A small bacterial toxin of the HicA family presents an awkward surface to an antibody. Nonpolar side chains lie close to several arginines, and beside them runs a stretch of glycines that offers little except its backbone. A binder must therefore bury greasy surface, answer positive charge and hydrogen-bond to the main chain, all within one footprint.

Target, HicA family toxin: MAKCRELLARARVQPASVSFDDVCALAECFGFVLARQRGSHRLYKRSGLRVMMNFQPDHGGMAKTYQVRQLLTAVEQLEGGGGR

The binder is an antibody Fv with a heavy chain (HC) and a light chain (LC). Residues are numbered sequentially along each chain as shown.

Starting design, HC then LC: VH: QVQLQESGPGLVQPSQSLSITCTVSGFSLTNDSLHWVRQSPGKGLEWLGVIWGKIFTLYNAAFISRLSISKDNSKSQVFFKMNSLQTNDTAIYFCVRVTKGKELKSYWGQGTLVTVSA VL: DVLMTQTPLSLPVSLGDQASISCRSSQTSELPDIIANVEWYLQKPGQSPKLLIYKISNRASGVPDRFSGSGSGTDFTLKISRVEAADLGVYYCFQYKFDNNTFGGGTKLEIK

Predicted complex (target, then binder):
């Protein structure tokens, strides 16, 4: 729990610094569950959302920055109870 | 003046689908969210789901398998479709606009009664 | 599922009394899932609910200052300092927190 808030804060400040493992962990902090894994691709679902999160590592095991931003957008909208 | 009006079928048979249209006026759906809520004697008020932005949706988990929310911004309409109705889905269905910004405002339609009866 | 337990179910008062209505969320986590916000609504007979309080303690536009909201964690309270006839009806709390958007069961505020 404390690690989830630290991870969120770091991802918000510098999304390019988020590792692949950390973006997956961050998604799990907010209720996303691994639905499918094919090689390096991980597809995450969350109860109540039809939009899925797809994570794939970049060079050196880092998360792709746009995928981190997609997750952060979903988290921000979920924190508002849906569009608040 | 902001107005929301639900238009639904009134009576639906069990196992059929429910379609309700929310027609809005006096505002744009660009940044605001539109929620669906129902009210029944047995369960009171229940939040069902929301649509906002381009096509972002969030659903009550109990309804996600049979509920779909969509919109047409050019017609100022939001659409509610729920499949596989049962008698306990009898309720007044509301569309609700919630504003985004410094001050939250909540605008409710008058509601439309949907009765599910054999 | 998250439950919002609202008490009391019925609250008889005399005009001018102070009234207090409680909601308790069954969800107890303090981390991303506890950044819930609570709204309070009043529904009068034959009308749609109307927003009184948002984000736990902020009064909606046009709501008199005799209404106040408070709370944190899992426990939330609406207070009315001096009940007027226009305040009678059914009060609902609403927690919104991710996909756990849940109304309380309602409290009927009525004349003793």
């Amino acid at each position: 729990m404390a690690k989830c808030r630290e991870l969120l804060a770091r991802a918000r400040v510098q999304p390019a610094s988020v590792s692949f493992d950390d973006v997956c962990a961050l998604a799990e902090c907010f209720g996303f569950v691994l639905a499918r894994q094919r090689g390096s691709h991980r597809l995450y679902k969350r109860s109540g959302l039809r939009v899925m999160m797809n994570f794939q590592p970049d060079h050196g095991g880092m998360a792709k920055t746009y995928q981190v931003r997609q997750l952060l957008t979903a988290v921000e909208q979920l924190e508002g109870g849906g569009g608040r | 003046q902001v107005q929301l009006q639900e238009s639904g079928p009134g009576l639906v048979q069990p196992s059929q689908s429910l379609s309700i249209t929310c027609t809005v006026s006096g505002f744009s759906l660009t940044n605001d969210s539109l929620h669906w809520v129902r009210q029944s004697p047995g369960k009171g008020l229940e939040w069902l789901g929301v649509i906002w932005g381009k096509i972002f949706t969030l659903y009550n988990a109990a309804f996600i398998s049979r509920l779909s929310i969509s919109k047409d911004n050019s017609k100022s309409q939001v659409f509610f479709k729920m499949n596989s109705l049962q008698t306990n889905d009898t309720a007044i269905y509301f569309c609700v606009r919630v504003t985004k910004g410094k001050e939250l405002k909540s605008y409710w339609g008058q509601g439309t009664l949907v009765t599910v009866s054999a | 599922d998250v439950l919002m337990t609202q008490t009391p179910l019925s609250l008889p008062v005399s005009l001018g009394d102070q009234a207090s209505i409680s909601c308790r969320s069954s969800q107890t986590s303090e981390l991303p899932d506890i950044i819930a916000n609570v709204e309070w609504y009043l529904q009068k007979p034959g009308q749609s609910p109307k927003l009184l309080i948002y984000k736990i303690s902020n009064r909606a536009s046009g709501v008199p200052d005799r209404f106040s909201g408070s709370g944190s964690g899992t426990d939330f309270t609406l207070k009315i300092s001096r009940v007027e006839a226009a305040d009678l009806g059914v009060y609902y709390c609403f927690q919104y927190k991710f996909d756990n958007n849940t109304f309380g069961g309602g409290t009927k505020l009525e004349i003793k």

All structures here are modelled, and every change in binding is a computational prediction, not an observation.

In the starting model, HC W52, F56 and L58 cover target Q77, L78, L49 and V51, while HC Y59 lies against target R50 and hydrogen-bonds to it. LC F98 covers target F30 and L78. LC D99 forms a salt bridge with target R46, and LC E39 forms one with target R84. This design is the first current lead, and each mutant is compared with the lead of its moment.

## HC V98I with HC K100D

The computed affinity of the HC V98I, K100D variant for the target decreases, so the current lead stays. In the lead, V98 rests against target R84, and K100 only grazes target G83 and R84. The new side chains are not placed reliably. An acid near R84 might look attractive on charge alone, so the contacts leave this result unexplained.

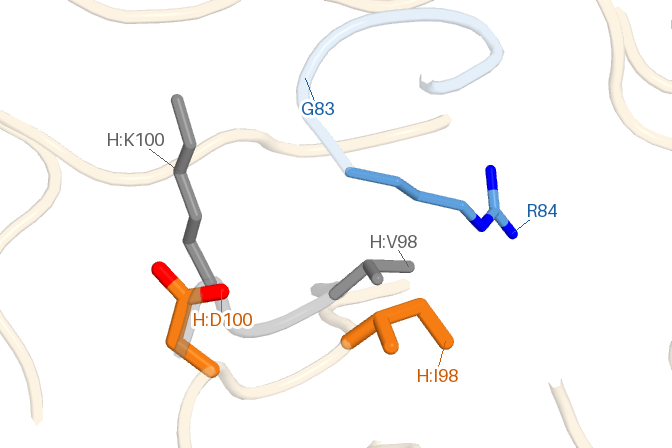
Close-up of HC V98I and K100D laid onto the earlier design's pose, near target G83 and R84, with old side chains gray, new ones orange and target residues blue. These views use one predicted model apiece and draw its polar contacts as dashes; the discussion ignores those that don't recur across predictions.

## HC V50R, HC F56R and LC D99W

It is HC V50R, HC F56R and LC D99W whose predicted consequences are reported here: binding worsens, and the lead is unchanged. V50 touches target G82, F56 covers target V51 and Q77, and D99 pairs with target R46 and hydrogen-bonds to S47. The mutant's own contacts are uncertain. A likely contributor is the lost negative charge opposite R46, though the three mutations are not separated.

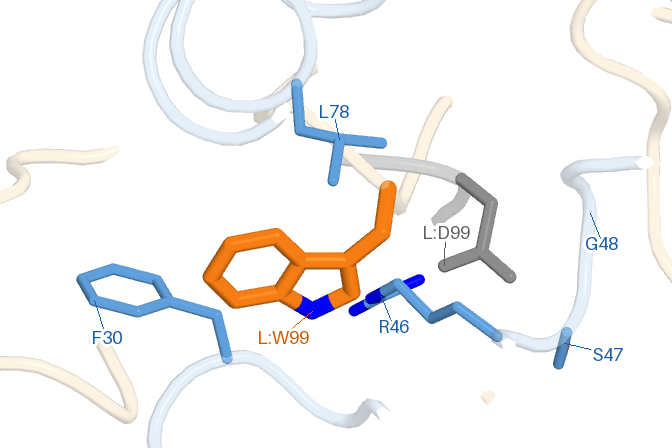
Close-up of LC D99W laid onto the earlier design's pose, with target F30, R46, S47, G48 and L78.

## HC L58D, HC Y59E and LC L31F

With HC L58D, HC Y59E and LC L31F, this binder is predicted to grip the target worse, and the lead is kept. L58 sits on target G48, L49 and L78. Y59 holds R50 and shares a backbone hydrogen bond with G48, while L31 has only a slight contact with M1. The new contacts cannot be read with confidence. A charged aspartate probably suits the leucines poorly, but the shared result cannot be assigned to it.

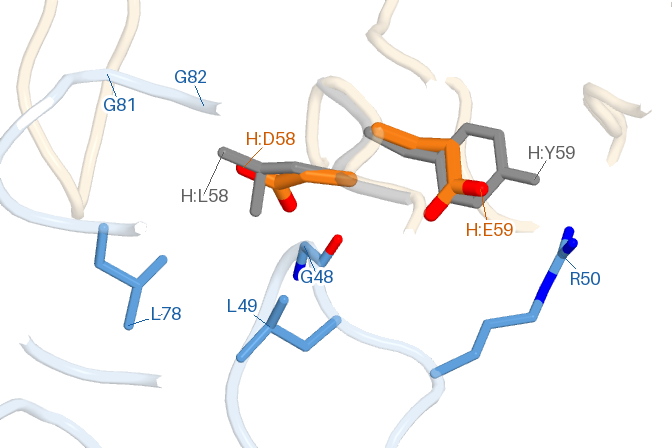
Close-up of HC L58D and Y59E laid onto the earlier design's pose, with target G48, L49, R50, L78, G81 and G82.

## HC T57E

If the binder is given HC T57E, it will likely bind the target no differently, and the current lead remains in place. T57 makes only light contact with target G48 and L49, so there is probably little to lose here. Where the glutamate settles is unclear.

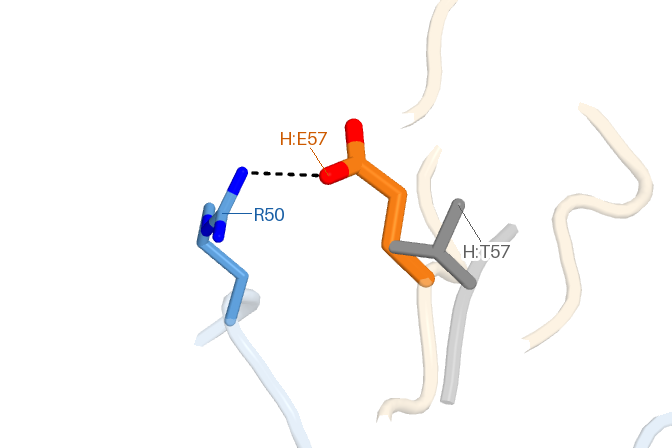
Close-up of HC T57E, with target R50.

## HC L58A

HC L58A appears to improve predicted binding to the target, and this mutant becomes the current lead. Alanine keeps only a faint contact with target G48 and L49, giving up L78. Elsewhere, HC A61 gains contact with S47, and the LC Y96 side chain hydrogen-bonds to the backbones of G81 and G82. In exchange, HC S33 leaves G83, Y96 leaves G80, and LC F98 loses its backbone hydrogen bond with L78. The smaller side chain may let its neighbors settle better, but this mixed exchange does not prove it.

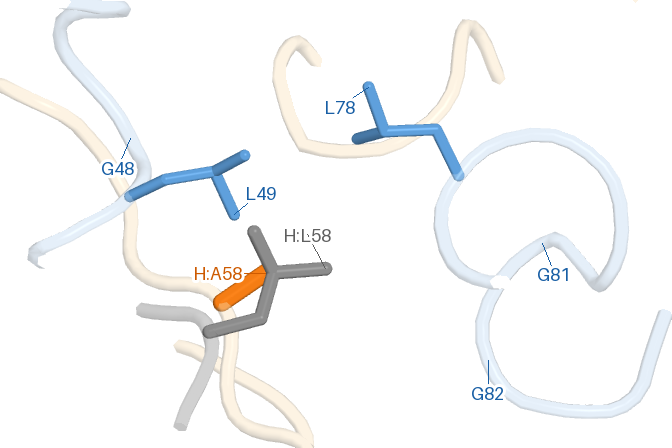
Close-up of HC L58A, with target G48, L49, L78, G81 and G82.

## HC K100R with LC K97E

The predicted affinity of the HC K100R, LC K97E variant falls by a large margin, so the L58A lead stands. K100 lightly meets target G83, and K97 lightly meets target R46. Arginine preserves the positive charge at 100, and glutamate would bring an opposite charge toward R46. Simple charge does not account for the loss, and the model does not settle the new contacts.

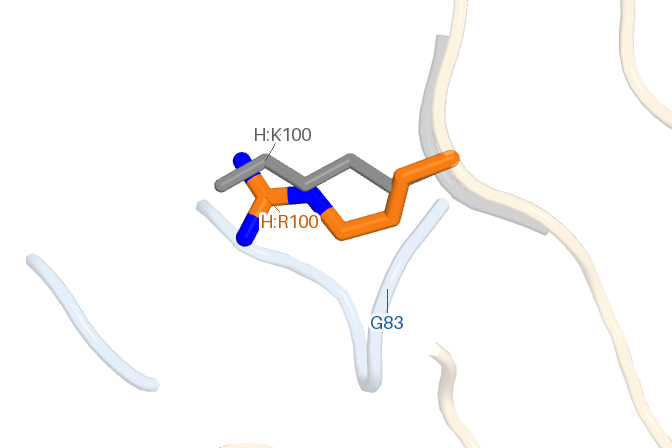
Close-up of HC K100R laid onto the earlier design's pose, with target G83.

## HC F56L, HC K100D and LC P32F

It is HC F56L, HC K100D and LC P32F whose modelled consequences are reported here: binding worsens greatly, and the lead does not change. F56 covers target L49 and Q77, K100 brushes G83, and P32 rests on C4. Leucine stays nonpolar but lacks the aromatic ring, which may weaken the cover over L49 and Q77. The replacement contacts are unresolved, as are the separate contributions.

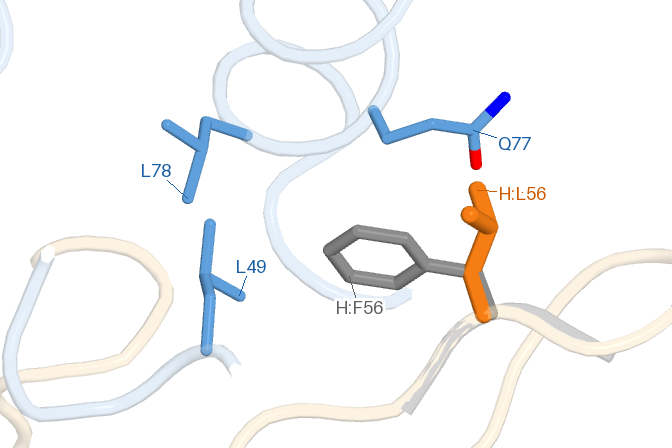
Close-up of HC F56L laid onto the earlier design's pose, with target L49, Q77 and L78.

## HC S33A with HC F56L

With HC S33A and HC F56L, this binder is expected to grip the target worse, and the lead is retained. In this lead, the S33 side chain hydrogen-bonds to the backbone of target G82, and F56 again covers L49 and Q77. Alanine has no hydroxyl with which to keep that bond, a plausible part of the loss. The mutant's pose is too uncertain to divide the effect.

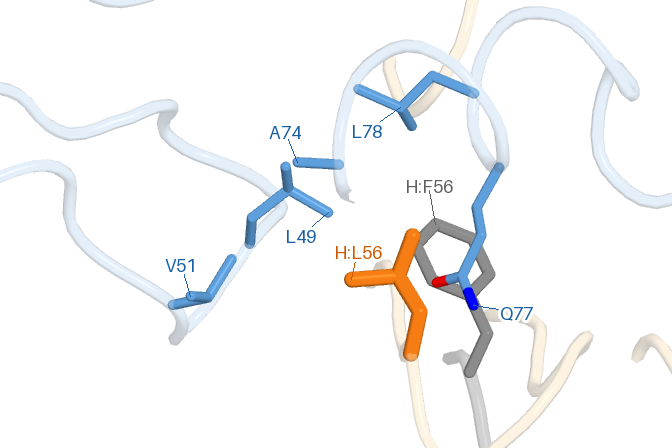
Close-up of HC F56L, with target L49, V51, A74, Q77 and L78.

## HC F56L, HC K100D and LC L31Y

If the binder is given HC F56L, HC K100D and LC L31Y, it will likely bind the target far worse, and the lead holds its place. L31 now lies against target F30, F56 against L49 and Q77, and K100 only near G83. Tyrosine could still offer an aromatic face to F30, so L31Y is not clearly at fault. F56L and K100D have already appeared together in a losing mutant, and no dependable new contacts are available.

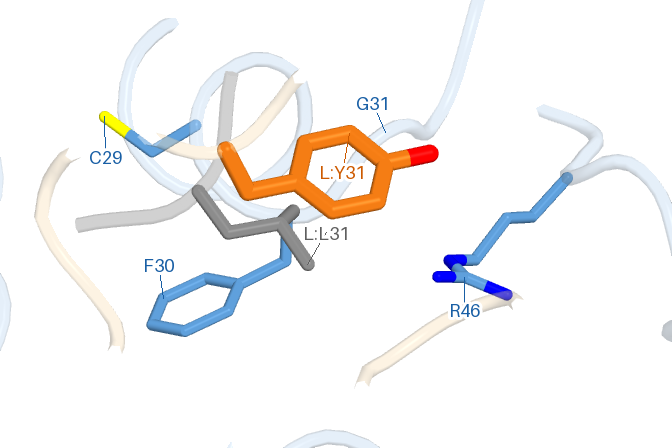
Close-up of LC L31Y, with target C29, F30, G31 and R46.

## HC F56Y with LC D33S

HC F56Y with LC D33S appears to impair predicted binding to the target severely, and the lead is not replaced. F56 covers target L49 and Q77, while D33 forms a salt bridge with R5 and its side chain hydrogen-bonds to the R5 backbone. Serine is uncharged and cannot keep the salt bridge, a likely cost. Tyrosine retains the ring but adds a polar hydroxyl; its share remains unknown.

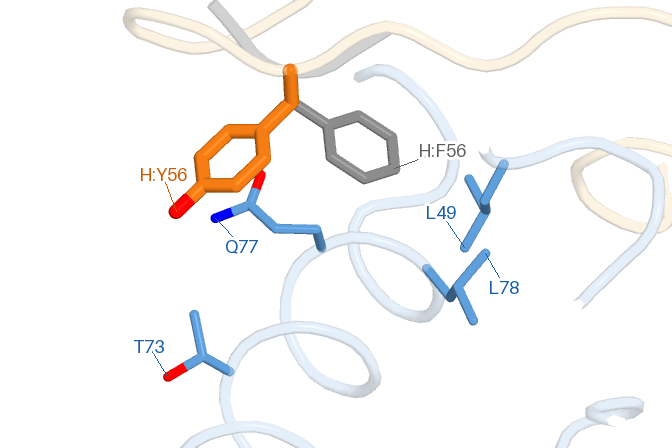
Close-up of HC F56Y laid onto the earlier design's pose, with target L49, T73, Q77 and L78.

## HC T99V

The modelled affinity of the HC T99V variant for the target is maintained, and the current lead is carried on unchanged. T99 only skims target G83, and V99 has no lasting contact at all. The small effect fits a position that contributes little directly.

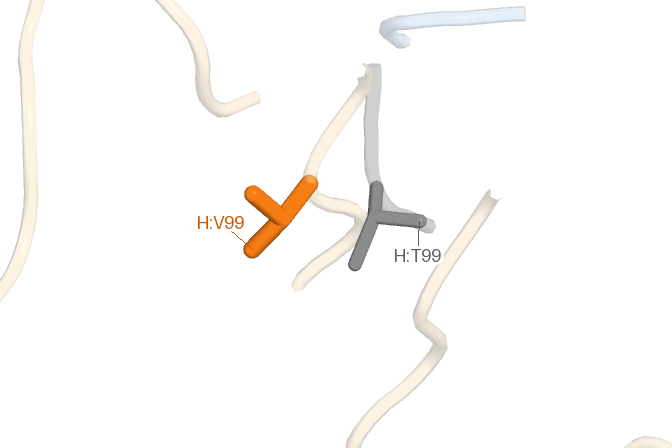
Close-up of HC T99V, with no target residue near enough to be drawn.

## HC F56H, HC Y59N and LC L31D

It is HC F56H, HC Y59N and LC L31D whose computed consequences are reported here: binding worsens greatly, leaving the lead as it was. F56 lies on target L49 and Q77, Y59 on R50, and L31 on F30. Asparagine is polar but lacks tyrosine's large ring, so cover over R50 probably shrinks. The new arrangement is not reliably modelled, and the other two mutations may matter as much.

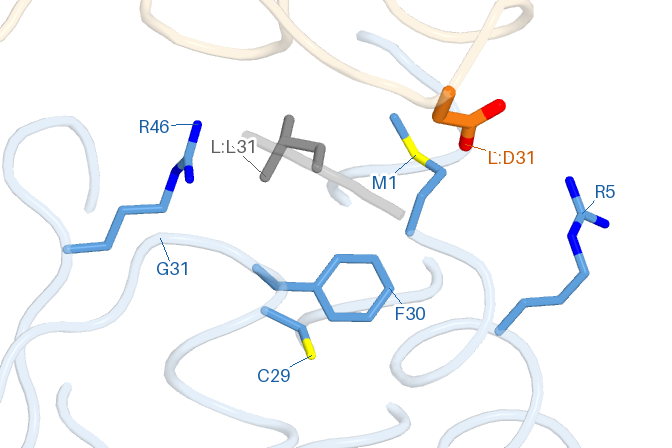
Close-up of LC L31D laid onto the earlier design's pose, with target M1, R5, C29, F30, G31 and R46.

## LC L31Y with LC F98L

With LC L31Y and LC F98L, this binder is predicted to grip the target better, and the mutant becomes the current lead, still carrying HC L58A. Y31 keeps F30 and adds L78. L98 keeps L78, gives up E79, and reaches R46 and L49. HC A61 loses S47, and LC Y96 loses its hydrogen bond to the G81 backbone. The extra nonpolar contact plausibly outweighs these losses, but the pair is not separated.

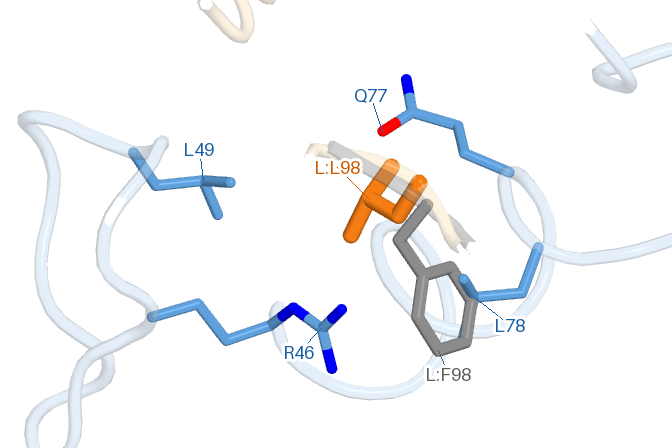
Close-up of LC F98L, with the old binder laid onto the new pose and target R46, L49, Q77 and L78.

## HC W52F, HC G53I and HC K54G

If the binder is given HC W52F, HC G53I and HC K54G, it will likely bind the target far better, and this mutant becomes the current lead. W52 meets only target Q77, whereas F52 meets Q77 and L78. I53 adds a faint contact with Q77 where glycine had none, residue 54 touches nothing steadily before or after, and HC A61 regains S47. Phenylalanine's nonpolar ring suits L78, a likely contribution, though the three mutations arrive together.

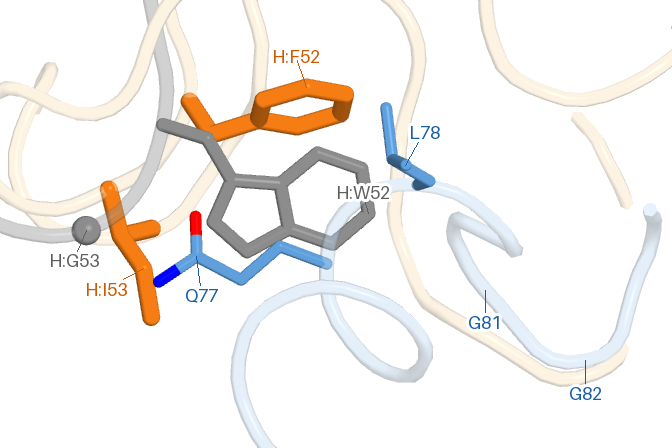
Close-up of HC W52F and G53I, with target Q77, L78, G81 and G82.

## HC S33A with LC P32F

HC S33A with LC P32F appears to impair predicted binding to the target severely, so the lead stays. P32 touches target C4, R5 and F30, and its backbone hydrogen-bonds to R5. F32 touches all three plus L8 and C29, and exchanges the R5 bond for a backbone one with C29. A33 gains a slight contact with G81 and G82, where S33 had none that lasted. The contacts grow while the prediction falls, so they do not explain it.

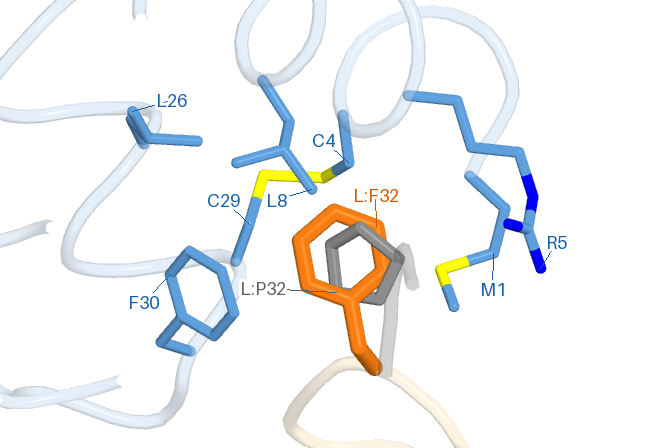
Close-up of LC P32F, with target M1, C4, R5, L8, L26, C29 and F30.

## HC F56L, LC P32F and LC N100S

The predicted affinity of the HC F56L, LC P32F, LC N100S variant decreases sharply, and the lead is unchanged. F56 now spans target L49, V51, A74, Q77 and L78; P32 retains its contacts with C4, R5 and F30; N100 barely reaches R46. Losing the aromatic ring from so broad a contact is a reasonable suspect, but the new pose is uncertain and the mutations are not isolated.

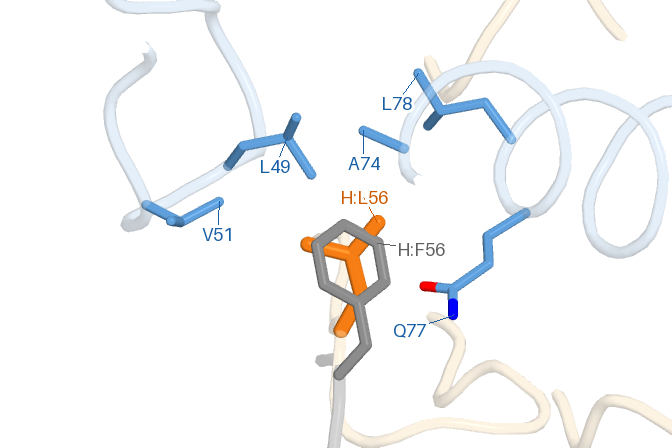
Close-up of HC F56L, with target L49, V51, A74, Q77 and L78.

## What this target wants from a binder

The overall best design combines HC L58A, W52F, G53I and K54G with LC L31Y and F98L. It is predicted to bind far better than the start, with moderate confidence in its interface.

Final design, HC then LC: VH: QVQLQESGPGLVQPSQSLSITCTVSGFSLTNDSLHWVRQSPGKGLEWLGVIFIGIFTAYNAAFISRLSISKDNSKSQVFFKMNSLQTNDTAIYFCVRVTKGKELKSYWGQGTLVTVSA VL: DVLMTQTPLSLPVSLGDQASISCRSSQTSEYPDIIANVEWYLQKPGQSPKLLIYKISNRASGVPDRFSGSGSGTDFTLKISRVEAADLGVYYCFQYKLDNNTFGGGTKLEIK

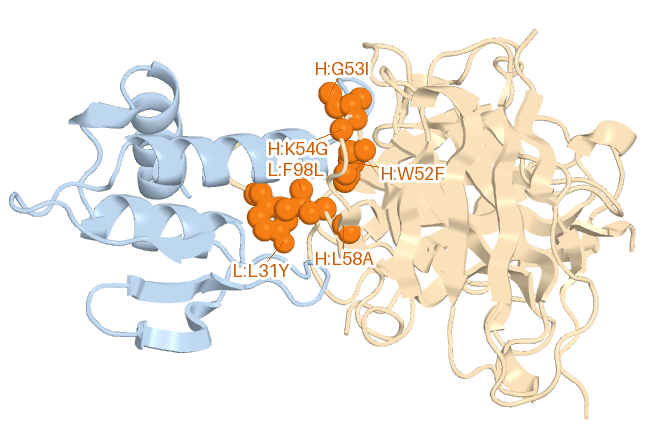
The whole final complex, target pale blue and binder pale orange, with side chains that differ from the start as orange spheres.

The predictions favor a nonpolar core around target L49, L78 and Q77. HC F56 is its broadest contact: arginine, leucine, tyrosine and histidine all appear there only in losing mutants, always with other mutations, so keeping phenylalanine is the cautious choice. HC F52 and LC L98 suit the same region, though each arrived in a group. At HC 58, small alanine is favored on its own evidence, while aspartate appears only in a losing combination.

Around the arginines, the model favors acids: LC D99 with target R46, LC E39 with R84, and LC D33, which pairs with R12 in the final model. HC Y59 combines ring and hydrogen bond at R50, and both of its replacements belong to losing groups. Along the glycines, backbone hydrogen bonds from HC K100 and G101 and a side-chain bond from LC K55 supply what the target's bare main chain can accept or offer.

LC Y31 gives F30 an aromatic partner in the final design, but tyrosine there also appears in a losing group, so its value depends on context or remains masked. LC P32 is best left alone, since phenylalanine accompanies a large predicted loss every time, even with more contacts. HC K100 also merits caution, with both aspartate and arginine found only in losing groups. HC T57 and T99 tolerate the single changes tried. Above all, the predictions favor well-matched contacts over simply more of them.